# Side-chain swaps in a minibinder against a Cyclophyllidea aldehyde reductase

Target, aldehyde reductase from Cyclophyllidea: MLEFGGLPLKRKILLVDLEAAECLFFQTGFTHIGLANCTRQQLTHVLKYADKQPKYLQVEASVHFPNSSIMALSRTANIIPIASNVFGKFSGTLDPSAIMPIEEEAVKKIAEVHHKSEGQILVKHALQRGLCPLIQSNSRTRIIAYSEVDDFELTKEEMYILSTTLIKQR

Starting binder, 64 residues: MIEELSEEMQLVLAFLKKPEPIVIIMDKADEELLKELKKKYKDAKIRVKKDGKAIIIIPKKEEE

All structures and binding effects here are model predictions rather than measurements, and experiments might show otherwise.

## 1. Positions 4 and 41

The first variant changed the binder's Glu4 to Asn and Tyr41 to His. Glu4 had no lasting target contact, while Tyr41 lay against the target's Ser147 and Glu148, hydrogen-bonding to the latter.

Predicted affinity was higher, and this variant became the running best. In a shifted pose, His41 hydrogen-bonded to the target's Ser147, including its backbone. The smaller polar ring may suit that spot, though Asn4, still out of contact, could also have contributed.

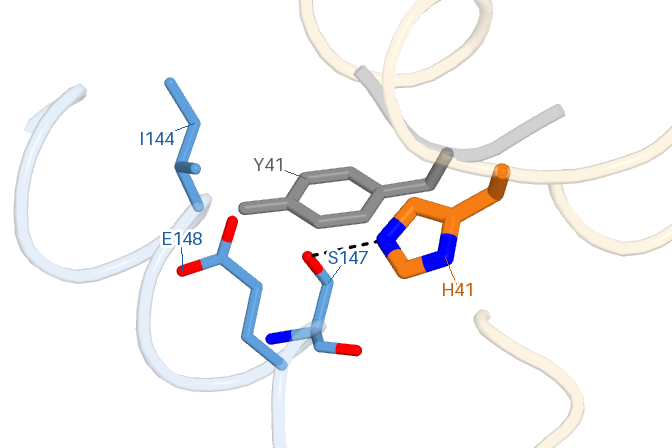
Tyr41 to His near the target's Ile144, Ser147 and Glu148, with the old side chain gray, the new one orange and target residues blue. These views use one predicted model apiece and draw its polar contacts as dashes; the text follows the consensus of the predictions, so the two can differ.

## 2. Positions 8 and 60

In the binder, Glu8 was swapped to Asp and Lys60 to Tyr. Glu8 had no steady partner, and Lys60 hydrogen-bonded through its backbone to the target's Asp150.

Predicted affinity hardly moved, so the running best stayed. Asp8 found no partner either, and Tyr60 only grazed Asp150. New packing on the target's Cys23 in the altered pose may have offset the lost bond.

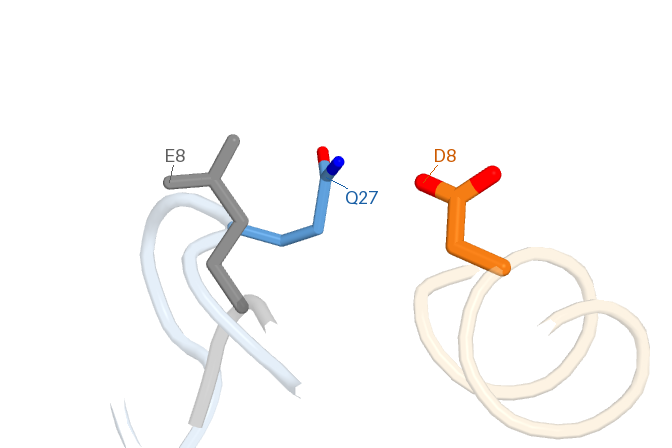
Glu8 to Asp near the target's Gln27, with the old binder overlaid on the new pose.

## 3. Positions 26 and 46

Two binder strand residues changed, Met26 to Leu and Ile46 to Phe. Met26 rested on the target's Ile143, while Ile46 made no regular target contact.

The pair was expected neither to help nor to hurt, and was not kept. Although the pose moved, Leu26 still met Ile143 and Phe46 stayed clear of the target. One flexible hydrocarbon-rich side chain apparently could stand in for another at position 26.

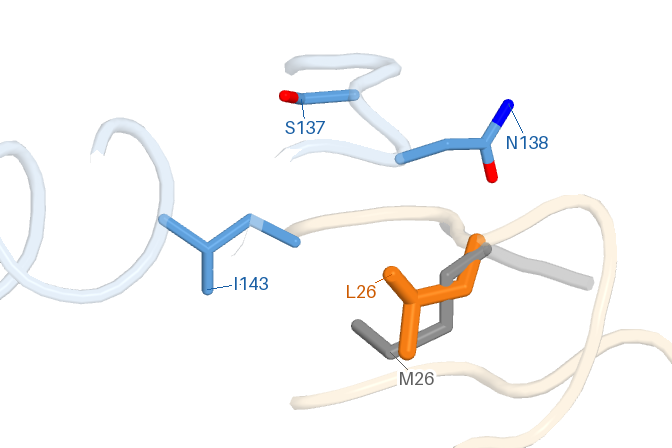
Met26 to Leu beside the target's Ser137, Asn138 and Ile143.

## 4. Positions 34 and 37

The binder's second helix received Leu34 to Ile and Leu37 to Ala. Only Leu37 had steadily touched the target, at Ile144.

These swaps were expected to hurt badly and were discarded. No reliable bound arrangement emerged. Alanine may have left a gap in the hydrophobic packing, or the β-branched isoleucine may have disturbed the helix.

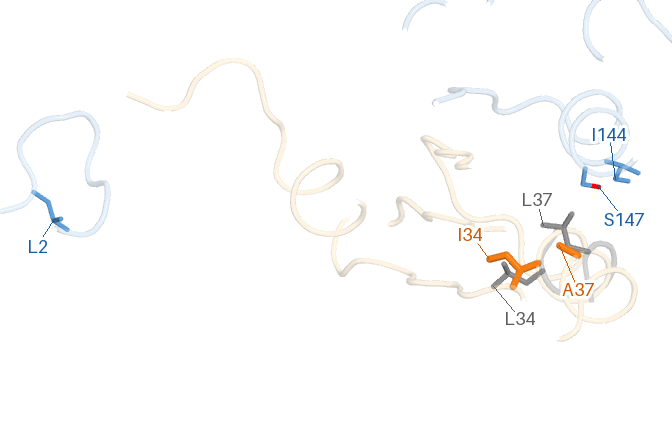
Leu37 to Ala and Leu34 to Ile, with the target's Ile144 and Ser147.

## 5. Positions 5 and 38

This variant took the binder's Leu5 to Gln and Lys38 to Glu. Neither helical residue had a persistent target contact.

Predicted affinity was lower, and the running best stood. The pose shifted, but neither new residue engaged the target, so the contacts did not explain the loss.

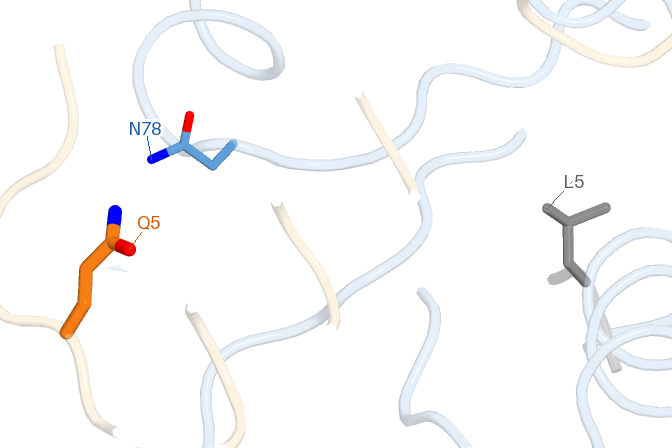
Leu5 to Gln near the target's Asn78, with the old binder superimposed on the new pose.

## 6. Positions 20 and 22

The binder's Glu20 went to Ala and Ile22 to Phe. Glu20 had leaned on the target's Gly130 and Leu131, and Ile22 had nestled among its Val123, Leu127 and Pro133.

The combination was expected to hurt and was dropped. Ala20 merely brushed the target's Leu127 and Leu131. Phe22 kept Pro133 but traded its other partners for the target's Tyr146 and Ser147 as the binder moved. The ring may have been too bulky for isoleucine's niche, although shortening residue 20 could also have mattered.

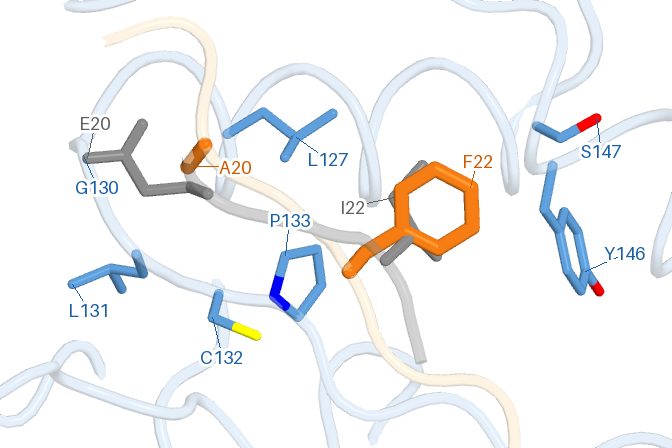
Ile22 to Phe and Glu20 to Ala, with target residues including Leu127, Leu131, Pro133 and Tyr146.

## 7. Positions 4 and 33

Here the binder's Asn4 changed to Val and Leu33 to Tyr. Asn4 was away from the interface, whereas Leu33 sat against the target's Arg140, Ile143 and Ile144.

Predicted affinity was far lower, and neither swap was retained. The complex could not be modelled with confidence. Crowding by the large tyrosine ring was a plausible cause, though an effect of Val4 could not be excluded.

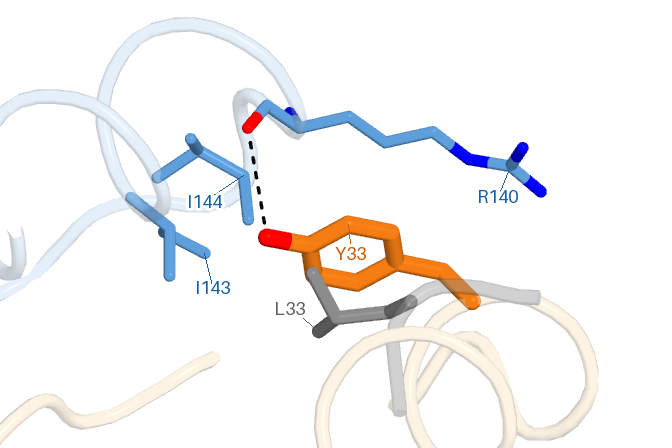
Leu33 to Tyr beside the target's Arg140, Ile143 and Ile144.

## 8. Positions 3 and 20

The binder swaps were Glu3 to Asp and Glu20 to Gln. Glu3 lacked a steady contact, and Glu20 lay on the target's Gly130 and Leu131.

Together they were expected to help, and the variant became the running best. With the pose adjusted, Gln20 packed on the target's Leu131 and Cys132, while Asp3 remained unengaged. Glutamine keeps glutamate's length without its charge, which may suit this largely nonpolar patch.

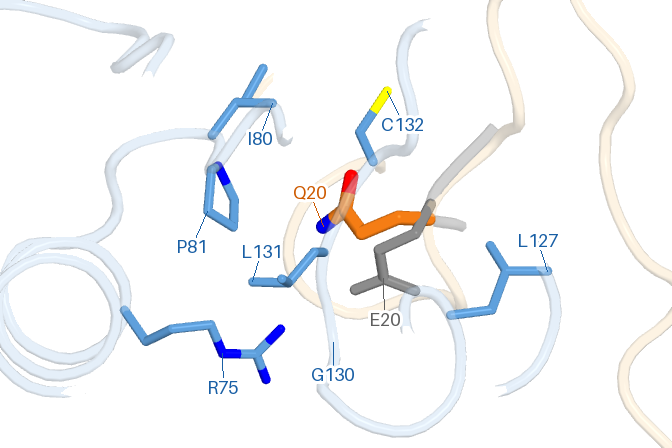
Glu20 to Gln near target residues including Gly130, Leu131 and Cys132.

## 9. Positions 33 and 36

The binder's Leu33 was changed to Ala and Glu36 to Asp. Both had touched the target's Ile144, and Leu33 also reached its Arg140 and Ile143.

Little changed in predicted affinity, so the running best remained. Ala33 retained only Arg140, and Asp36 still met Ile144. The binder's Leu37 now reached Ile143, perhaps compensating. Position 33 seemed to accept shrinkage more readily than added bulk.

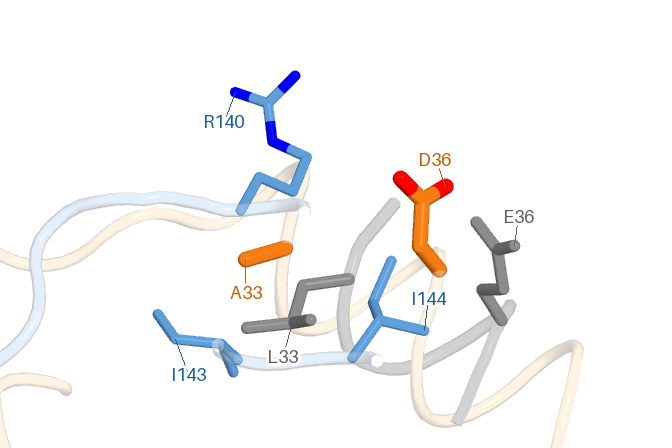
Leu33 to Ala and Glu36 to Asp opposite the target's Arg140, Ile143 and Ile144.

## 10. Positions 25 and 37

This variant carried Ile25 to Thr and Leu37 to Tyr in the binder. Ile25 had packed on the target's Glu19 and Leu134 and paired backbone to backbone with its Ile135 and Ser137. Leu37 had touched the target's Ile144.

The outcome was lower predicted affinity, and both swaps were set aside. Thr25 preserved the pairing and added a hydrogen bond to Ile135's backbone, but lost the packing. Tyr37 moved to the target's Ser147, whose backbone bond with the binder's His41 disappeared. Either swap may have sacrificed useful nonpolar contact.

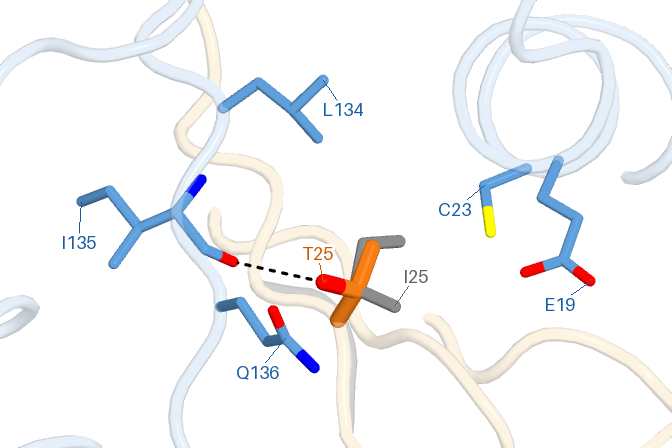
Ile25 to Thr among target residues including Glu19, Leu134 and Ile135.

## 11. Positions 9 and 40

The binder's Met9 went to Ile and Lys40 to Val. Met9 had skimmed the target's Lys55, while Lys40 touched its Ile144 and formed a salt bridge with its Glu148.

Predicted affinity was about level, and the variant was not adopted. Ile9 had no steady contact, and Val40 simply rested on Glu148. The salt bridge appeared dispensable, perhaps because water competes for such charges or because new packing elsewhere made up for it.

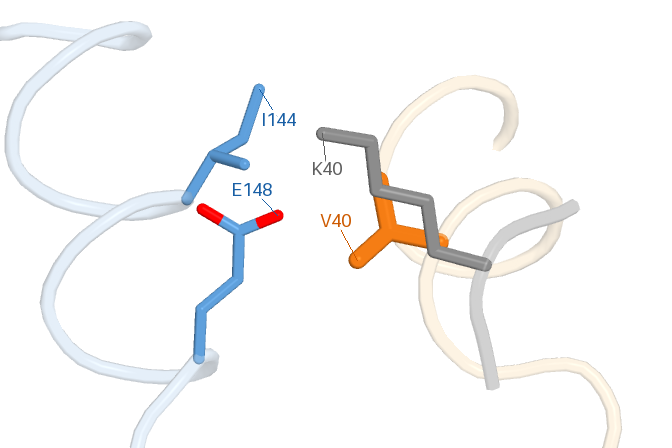
Lys40 to Val beside the target's Ile144 and Glu148.

## 12. Positions 27 and 36

Next came Asp27 to Gly and Glu36 to Pro in the binder. Asp27 had packed on the target's Asn138 and hydrogen-bonded to it through side chain and backbone. Glu36 had touched the target's Ile144.

No real effect on binding was expected, leaving the running best in place. Gly27 kept the backbone bond, which may be the part that counts. Pro36 still met Ile144, despite proline's tendency to disrupt helices.

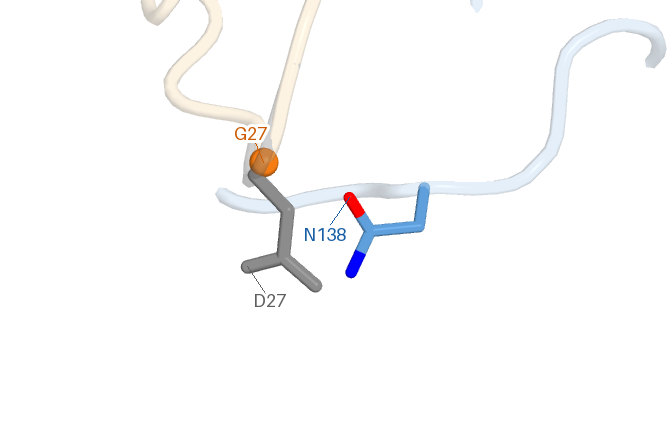
Asp27 to Gly next to the target's Asn138.

## 13. Positions 26 and 47

The binder's Met26 was swapped to Glu and Arg47 to Val. Met26 had covered the target's Ile143, and Arg47 had lightly touched its Phe26.

Predicted affinity fell steeply, and the variant was abandoned. No dependable pose was found. Placing a carboxylate against isoleucine would probably cost hydration without supplying a polar partner, although Val47 might have shared the blame.

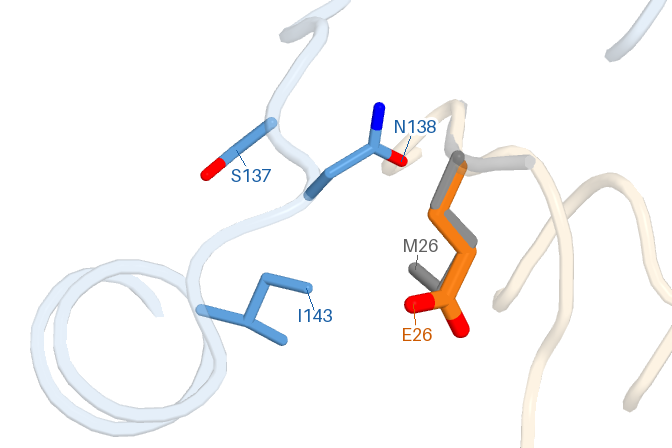
Met26 to Glu near the target's Ser137, Asn138 and Ile143.

## 14. Positions 20 and 27

This variant returned the binder's Gln20 to Glu and changed Asp27 to Glu. Gln20 had packed on the target's Leu131 and Cys132, and Asp27 had bonded to its Asn138.

The swaps were expected to hurt, so neither went forward. Glu20 went back to the target's Gly130 and Leu131, and Glu27 lost the side-chain hydrogen bond while keeping the backbone one. Since Gly27 had been tolerated without that bond, the restored charge at position 20 was the likelier cause.

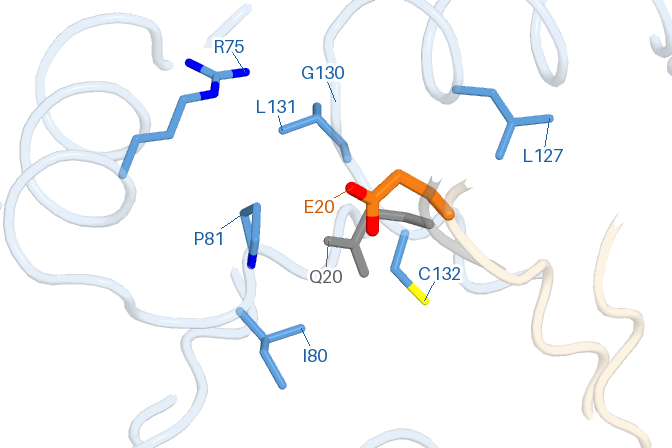
Gln20 to Glu beside target residues including Gly130, Leu131 and Cys132.

## 15. Positions 20 and 57

The binder's Gln20 went to Asp and Ile57 to Leu. Gln20 had contacted the target's Leu131 and Cys132, and Ile57 its Ser147.

Much lower predicted affinity kept this variant from replacing the running best. Leu57 held on to Ser147, but Asp20 only grazed the target's Leu127. The binder shifted, and its Phe15, Leu16 and Pro21 lost packing on the target's Leu24 or Asn78. Aspartate, both short and charged, probably fitted poorly, though Leu57 was not tested alone.

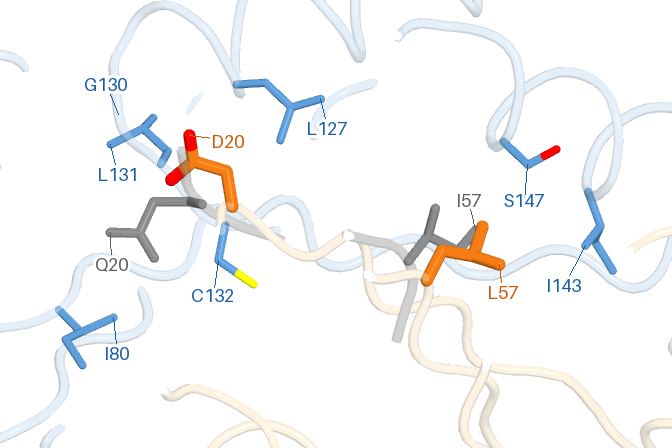
Gln20 to Asp and Ile57 to Leu, with target residues including Leu127, Leu131, Cys132 and Ser147.

## 16. Positions 36 and 49

The swaps were the binder's Glu36 to Ala and Lys49 to Glu. Glu36 had touched the target's Ile144, while Lys49 formed a salt bridge with its Glu22 and packed on its Cys23.

Predicted affinity was essentially unchanged, and the running best was retained. Ala36 still touched Ile144, and Glu49 moved to the target's Leu14, possibly avoiding repulsion. The pose lost the same Phe15, Leu16 and Pro21 packing as in the previous variant, so those binder contacts alone probably did not explain that decline.

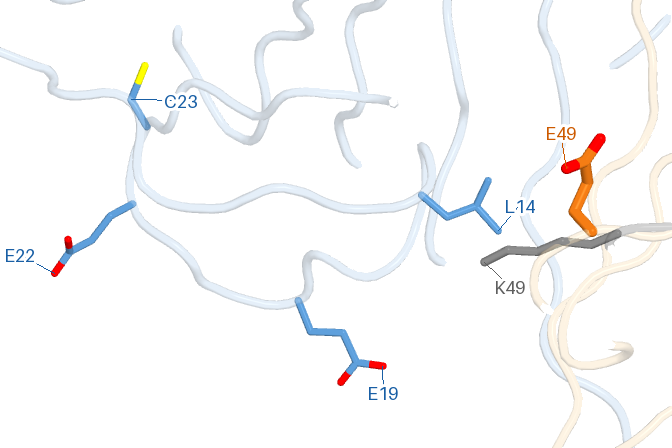
Lys49 to Glu near the target's Leu14, Glu19, Glu22 and Cys23.

## 17. Positions 20 and 26

The binder's Gln20 was changed to Asn and Met26 to Glu. Their former target partners were Leu131 and Cys132 for Gln20, and Ile143 for Met26.

This pair was expected to hurt severely and was rejected. In a displaced pose, Asn20 made only glancing contacts and Glu26 lay against Ile143. A second large loss with Glu26 strengthened the suspicion of a charge on a hydrophobic surface, while asparagine may also have been too short.

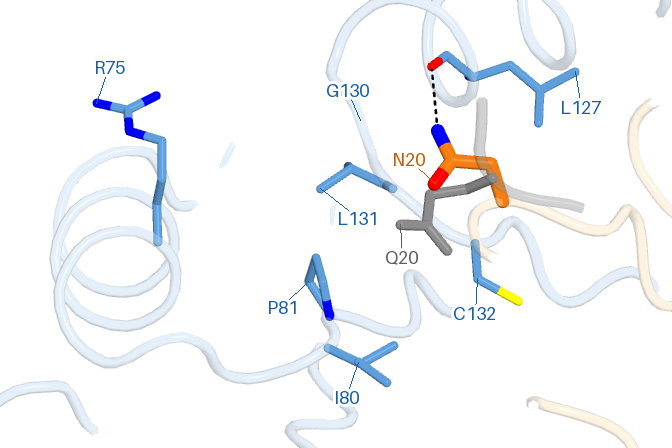
Gln20 to Asn near target residues including Leu127, Gly130, Leu131 and Cys132.

## 18. Positions 9 and 60

The binder's Met9 went to Leu and Lys60 to Met. Met9 had just reached the target's Lys55, and Lys60 had packed on its Asp150 and made a backbone hydrogen bond to it.

Predicted affinity rose, making this the running best. Leu9 had no steady contact, but Met60 packed on the target's Leu127 as well as Asp150. A flexible nonpolar chain may reach that leucine in a way the earlier tyrosine did not. Leu9 could also have helped, as the binder's Arg47 gained a salt bridge with the target's Glu22 and other contacts rearranged.

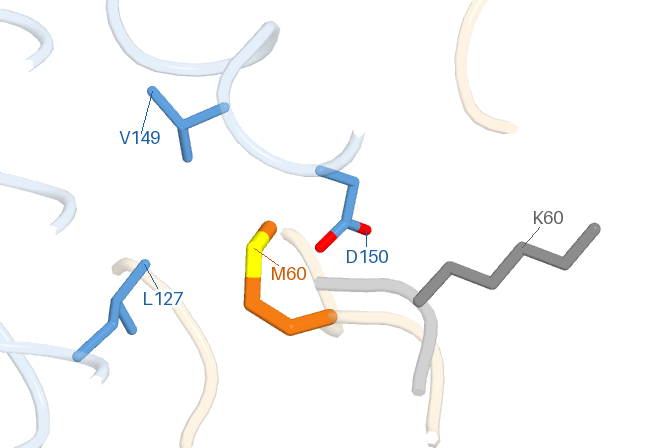
Lys60 to Met beside the target's Leu127, Val149 and Asp150.

## 19. Positions 18 and 21

Two binder loop residues changed, Lys18 to Thr and Pro21 to Thr. Lys18 had no regular partner, and Pro21 lay on the target's Cys132.

The swaps were expected to make little difference and were not kept. Thr18 brushed the target's Ile80, and Thr21 its Leu127, Cys132 and Pro133. As the pose moved, the binder's first helix gained some contacts and lost others, which may have balanced out.

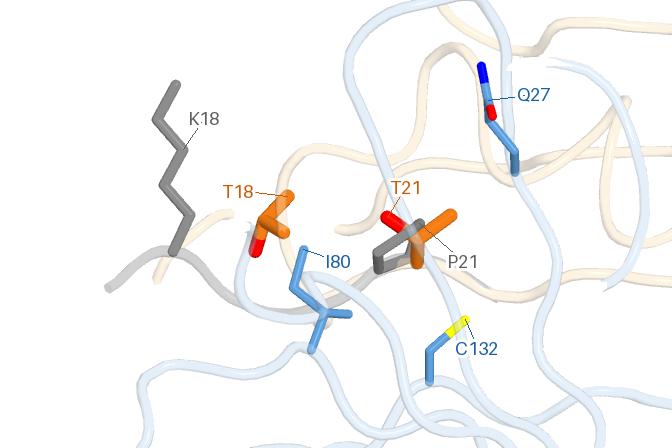
Pro21 to Thr and Lys18 to Thr, with the target's Gln27, Ile80 and Cys132.

## The resulting design

Variant 18 was the best overall, with a confidently modelled interface and far higher predicted affinity than the starting binder. It carried Glu3 to Asp, Glu4 to Asn, Met9 to Leu, Glu20 to Gln, Tyr41 to His and Lys60 to Met.

Final binder: MIDNLSEELQLVLAFLKKPQPIVIIMDKADEELLKELKKKHKDAKIRVKKDGKAIIIIPMKEEE

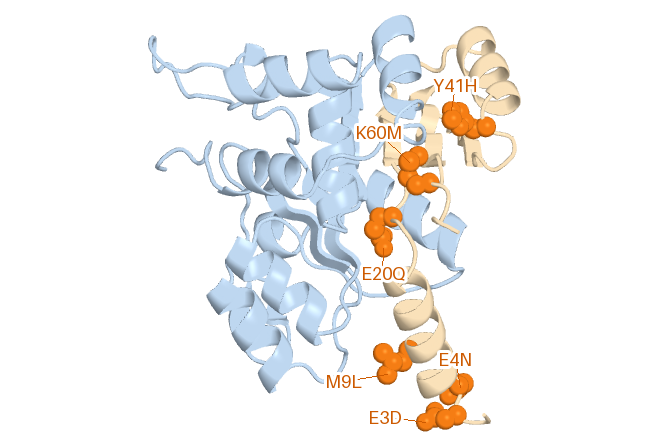
The whole final complex, with the target pale blue, the binder pale orange and side chains that differ from the start as orange spheres.

## What the predictions favor

Because swaps came in pairs, these preferences are inferences. The predictions favored a binder strand whose Val23 and Ile25 paired with the target's backbone at Pro133, Ile135 and Ser137. Nonpolar binder side chains surrounded this pairing: Ile22 against the target's Val123 and Leu127, Ile25 against its Leu134, and methionine or leucine at 26, with Leu37, against its Ile143. Binder Phe15 and Leu16 added packing around the target's Ile80, but were never varied.

At the margins, the predictions favored a long, neutral glutamine at binder position 20, a histidine at 41 bonding to the target's Ser147, and a methionine at 60 reaching its Leu127. Binder position 36 was permissive, and the salt bridges from 40 and 49 appeared optional.

The binder changes to avoid, judging by predicted affinity, were glutamate at 26, short or acidic residues at 20, aromatic rings at 22, 33 or 37, alanine at 37 and threonine at 25.